Client: My target is a ribosomal subunit interface protein: MTIQLNTDKNLTVHQEYEEKIKGMIKEGIGKFDDLITRLEVHLSDENGSKEGLDDKRCLLEARISGREPVAVSSLGNNYDLAIHGAIAKLKSKLETIAGKLKAH

My starting binder is this nanobody: QVQLVETGGGLVQPGGSLRLSCTASGFTFSKYAMRWVRQAPGKGLEWLSGIAAKGNYTTYADSVKGRFTISRDNAKNTLYLQMNSLQPDDTAVYFCAADKTEDIDMGQGLEDYDYWGQGTQVTVSS

How does it sit?

Consultant: The structures and binding outcomes here all come from computation rather than experiment. Numbering is sequential along each chain, with no antibody scheme.

The nanobody covers several strands and a loop. Its Arg35, Trp47, Tyr113 and Gly107 backbone meet target Glu68 in that loop. On the strands, binder Tyr57 and Ile104 rest against target Leu59 and Ala71, while binder Thr59 and Asp62 engage target Arg63. Binder Asp105 and Asp112 form salt bridges with the target's helical Lys93 and Lys100, respectively. This design is our initial reference, and any variant that scores above the reference replaces it.

Client: What happens in a trial with proline in place of Asp105 and isoleucine in place of Gly107, both in CDR3?

Consultant: Predicted affinity decreases sharply. The salt bridge to target Lys93 goes, along with backbone hydrogen bonds to target Arg67, Glu68, Pro69 and Ala71. Both new residues restrict the backbone and may distort CDR3, though their effects can't be separated.

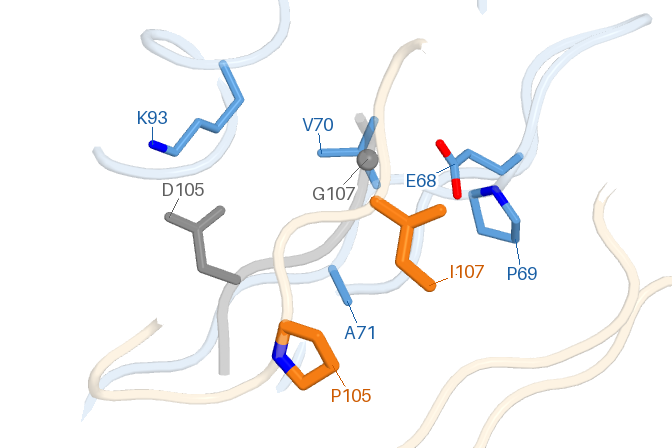
Proline in place of Asp105 and isoleucine in place of Gly107 near target Glu68, Ala71 and Lys93, with old side chains gray, new ones orange and target residues blue. Each close-up shows one of several predicted models, with close polar atoms joined by dashes; the text follows the consensus of the predictions, so the two can differ.

Client: And lysine in place of both Arg35, in CDR1, and Asp105?

Consultant: That scores far below the reference. Lys35 keeps the bridge to target Glu68, but Lys105 loses target Lys93, and binder Met106 loses its backbone bond to target Ala71. The charge reversal is the likelier cause.

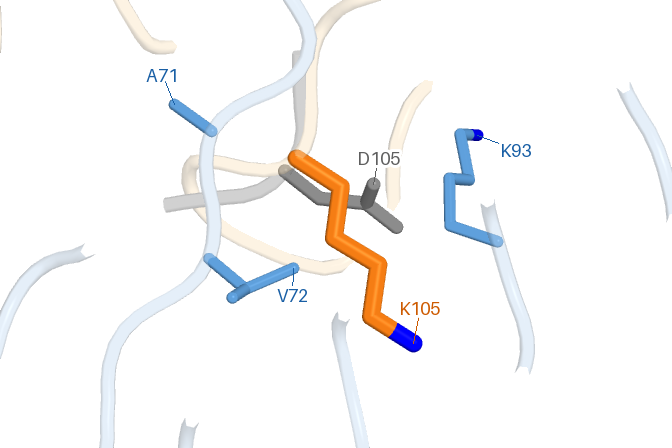
Lysine in place of Asp105, with target Ala71, Val72 and Lys93.

Client: What about arginine in place of Gly107 alone?

Consultant: The modelled interaction gets weaker. Glycine's backbone bonds to the target loop give way to a glancing contact with target Glu68, although binder Gln108 picks up target Val70. A side chain may keep this backbone from approaching closely.

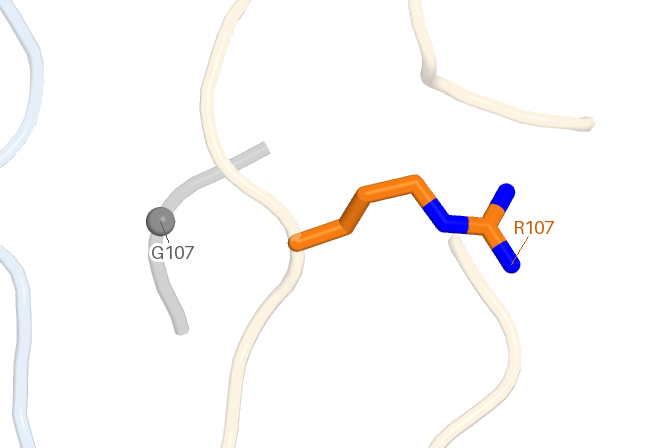
Arginine in place of Gly107, with the old binder laid onto the new pose.

Client: In CDR2, how does serine in place of Tyr57 fare?

Consultant: It is predicted to bind far more weakly, and no reliable pose emerges. Serine is probably too short to replace a ring that covers target Leu59 and Ala71 and hydrogen-bonds to target Glu61.

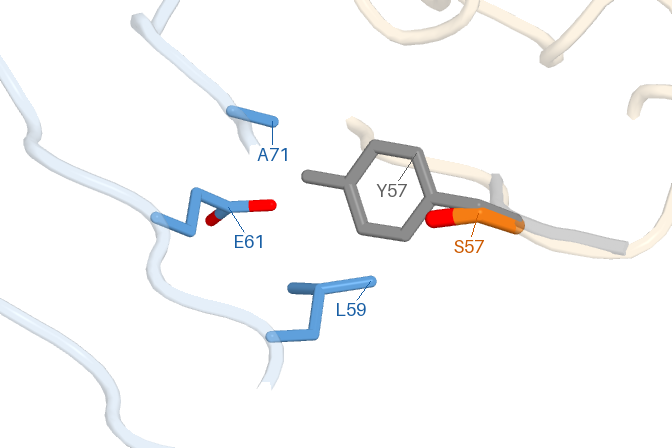
Serine in place of Tyr57, overlaid on the reference pose with target Leu59, Glu61 and Ala71.

Client: Serine in place of Asp103, with tyrosine in place of Asp112, both in CDR3?

Consultant: Predicted affinity is much lower, and the binder's placement is uncertain. In the reference, Asp103 only grazes target Lys89 while Asp112 pairs with target Lys100, so removing the latter charge may matter more.

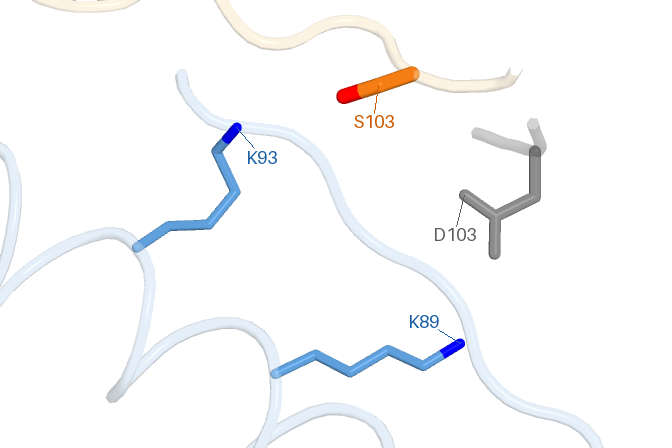
Serine in place of Asp103, overlaid on the reference pose with target Lys89 and Lys93.

Client: Suppose we put serine in place of Arg35 and tyrosine in place of Asp103?

Consultant: The pair scores far below the reference. Serine cannot reproduce arginine's salt bridge to target Glu68, but without a dependable pose that explanation is tentative.

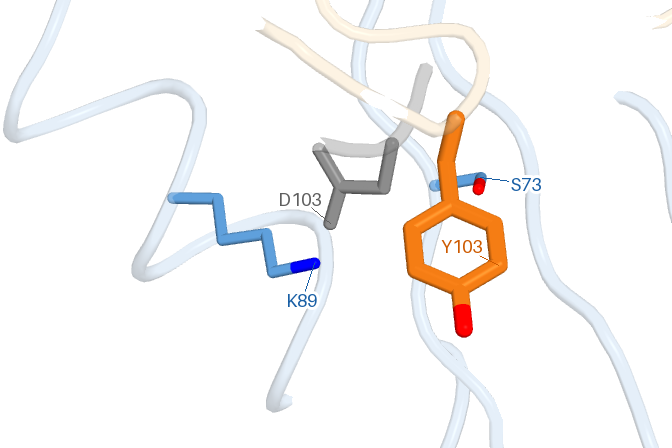
Tyrosine in place of Asp103, with target Ser73 and Lys89.

Client: What does lysine in place of Thr59 do in CDR2?

Consultant: Predicted affinity decreases steeply, leaving no convincing arrangement. Threonine hydrogen-bonds to target Glu61 and Arg63, and a long, positive side chain may crowd that spot or repel the arginine.

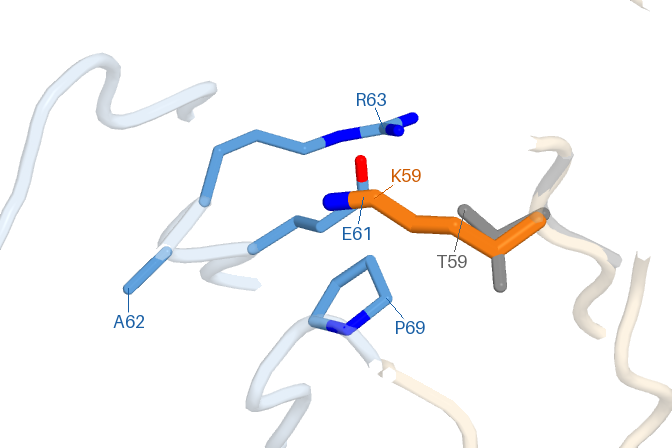
Lysine in place of Thr59, overlaid on the reference pose with target Glu61, Arg63 and Pro69.

Client: And serine in place of Gly107, plus glycine in place of Asp112?

Consultant: The modelled interaction gets much weaker, and the pose is unresolved. One change alters a residue bonded to the target loop and the other removes the partner of target Lys100. Either could be responsible.

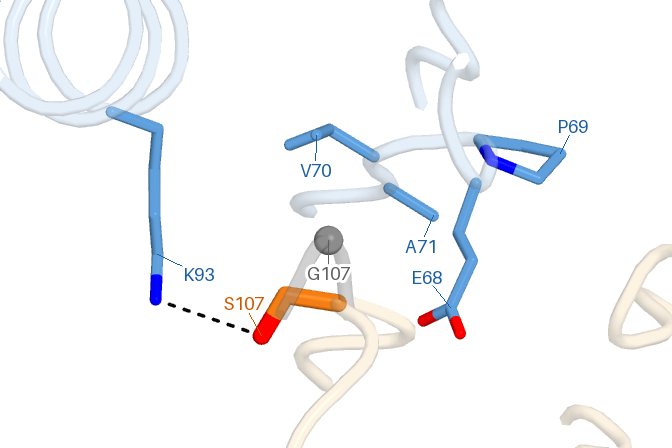
Serine in place of Gly107, with target Glu68, Pro69, Val70 and Ala71.

Client: How about threonine in place of Ala53, in CDR2?

Consultant: Predicted affinity increases, making this the reference. Neither residue steadily touches the target, so the effect is presumably indirect. Binder Asp103 gains a salt bridge to target Arg57 and a hydrogen bond to target Ser73, and binder Glu111 pairs with target Lys100. These may outweigh the loss of binder Met106's packing on target Ala71 and binder Gly107's bond to target Pro69.

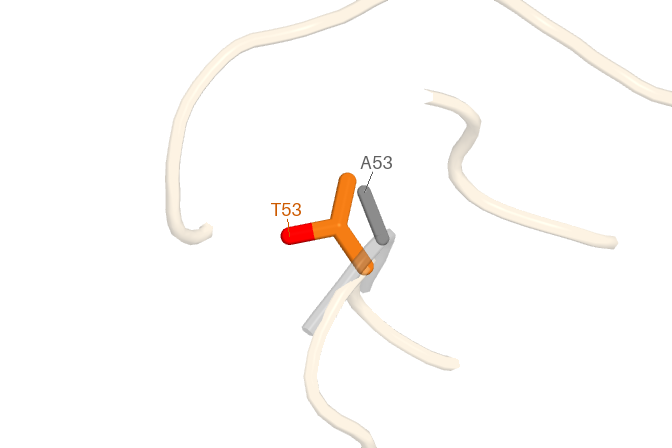
Threonine in place of Ala53.

Client: Serine in place of Asp105 and isoleucine in place of Leu110, in CDR3?

Consultant: This variant is predicted to bind more weakly. Ser105 hydrogen-bonds to target Lys93, which aspartate simply leans on in this reference, and Ile110 loses a faint contact with target Glu68. The cost may lie elsewhere, since binder Asp103 releases target Arg57 and Ser73, and binder Thr59 releases target Arg63.

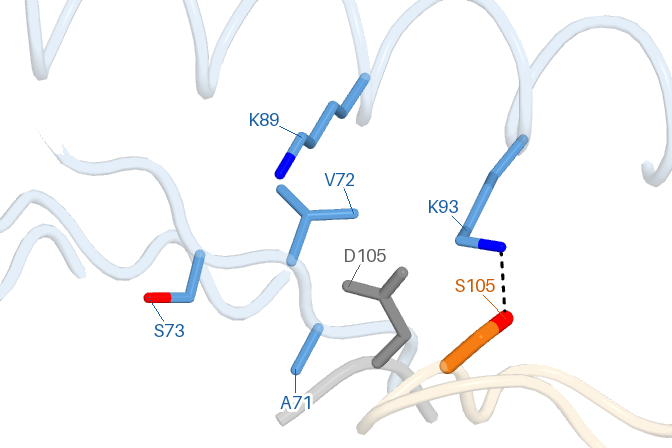
Serine in place of Asp105, with target Ser73, Lys89 and Lys93.

Client: What of glutamate in place of Asp99 and methionine in place of Tyr113, toward either end of CDR3?

Consultant: Predicted affinity is higher, so both changes join the reference. The contacts don't explain it. Methionine gives up tyrosine's hydrogen bond and most of its packing with target Glu68, while Glu99 brings a like charge near that residue, where aspartate has no steady contact.

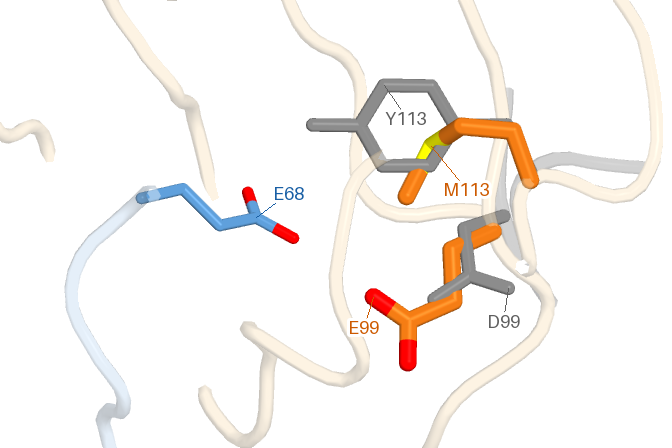
Glutamate in place of Asp99 and methionine in place of Tyr113, with target Glu68.

Client: Arginine in place of Gly109, also in CDR3?

Consultant: That trial scores far below the reference. Glycine's backbone bond to target Glu68 disappears, and arginine sits near target Arg67 and Lys100, which probably repel it. Binder Gln108 and Glu111 also lose hold of that lysine.

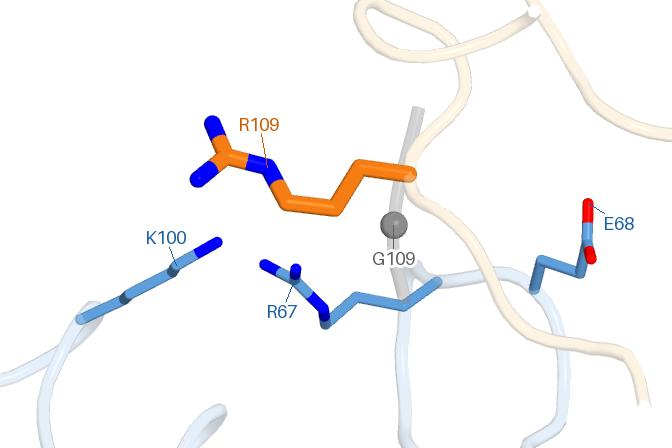
Arginine in place of Gly109, with target Arg67, Glu68 and Lys100.

Client: How does tryptophan in place of Asp112 compare?

Consultant: Predicted affinity is far lower. The ring lies against target Lys100, but the salt bridge is gone. This single change suggests that packing cannot substitute for charge pairing here.

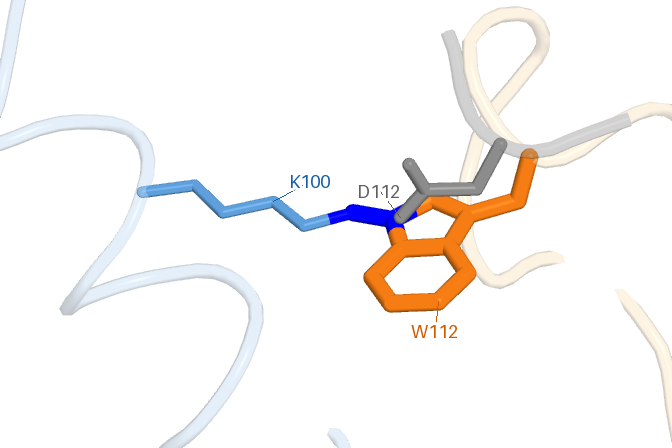
Tryptophan in place of Asp112, with target Lys100.

Client: And phenylalanine in place of Tyr57, with methionine in place of Ile104 in CDR3?

Consultant: The modelled interaction gets stronger, and this becomes the reference. Phe57 still covers target Leu59 and Ala71, so tyrosine's bond to target Glu61 looks dispensable. Met104 keeps isoleucine's contacts with target Leu59 and Ser73 and also reaches target Arg57. Its longer, flexible chain may fit better, but neither change is tested alone.

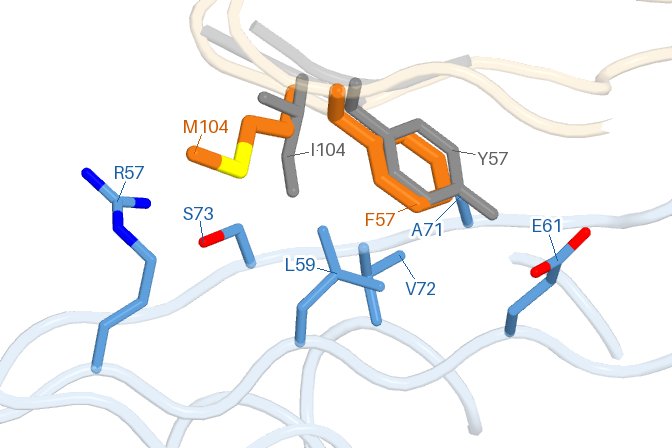
Phenylalanine in place of Tyr57 and methionine in place of Ile104, with target Arg57, Leu59, Ala71 and Ser73.

Client: What about aspartate in place of Gly109 and phenylalanine in place of Leu110?

Consultant: Predicted affinity decreases greatly, despite new salt bridges from Asp109 to target Arg67 and Lys100. Glycine's backbone bond and leucine's light contact with target Glu68 both vanish. Binder Gln108 also loses target Lys100, and binder Glu111 loses target Arg67. Since either charge at 109 accompanies a drop, glycine's size or flexibility may be what counts, though Phe110 could contribute.

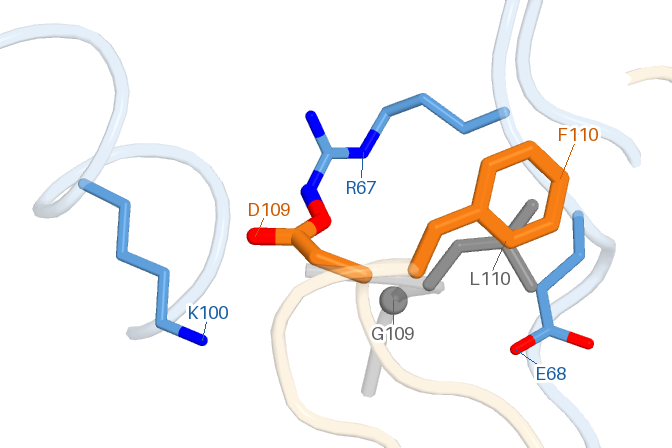
Aspartate in place of Gly109 and phenylalanine in place of Leu110, with target Arg67, Glu68 and Lys100.

Client: Lysine in place of both Phe57 and Gly109?

Consultant: It is predicted to bind much more weakly, with no trustworthy pose. Plausibly, one lysine is a poor substitute for the ring over target Leu59 and Ala71, and the other disturbs the backbone bonded to target Glu68.

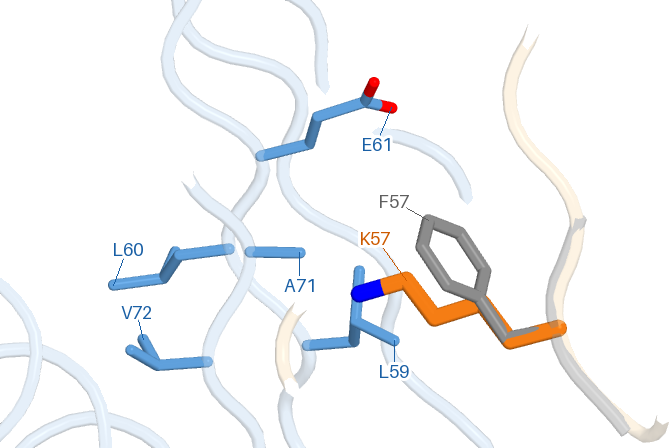
Lysine in place of Phe57, overlaid on the reference pose with target Leu59, Glu61 and Ala71.

Client: Which design ranks highest overall?

Consultant: The one carrying Thr53, Phe57, Glu99, Met104 and Met113. It scores far above the start, with a confidently predicted interface: QVQLVETGGGLVQPGGSLRLSCTASGFTFSKYAMRWVRQAPGKGLEWLSGIATKGNFTTYADSVKGRFTISRDNAKNTLYLQMNSLQPDDTAVYFCAAEKTEDMDMGQGLEDMDYWGQGTQVTVSS

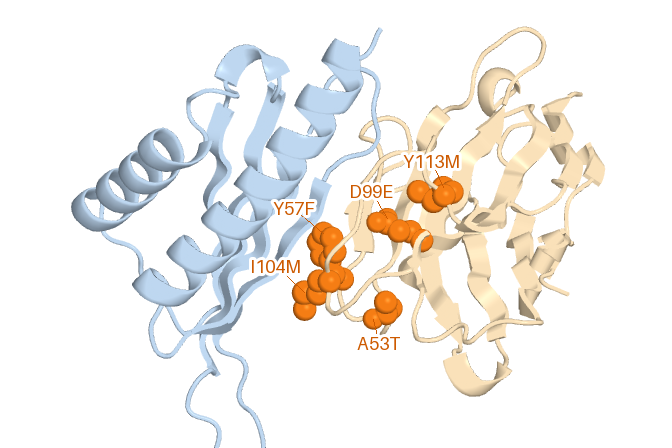
The whole final complex, with the target pale blue, the binder pale orange and side chains that differ from the start as orange spheres.

Client: So what does this target want from a binder?

Consultant: The predictions favor hydrophobic side chains over target Leu59, with an aromatic ring at binder position 57 and methionine at 104. Around them they favor acids facing the target's positive charges: binder Asp103 for target Arg57, Asp105 for target Lys89, Glu111 for target Arg67 and Lys100, and Asp112 for that same lysine.

They also favor keeping compact, polar Thr59 beside target Glu61 and Arg63, a positive residue at 35 for target Glu68, and glycines at 107 and 109, where CDR3 runs along the target loop. Framework Trp47, Tyr60 and Asp62 and the Met106 backbone add contacts that no trial tests by substitution. Thr53 and the Glu99 and Met113 pair are favored for less obvious reasons.

The predictions argue against replacing those glycines, removing the ring at 57 or the acid at 112, or putting lysine at 59. They also caution against adding salt bridges at the expense of existing backbone hydrogen bonds.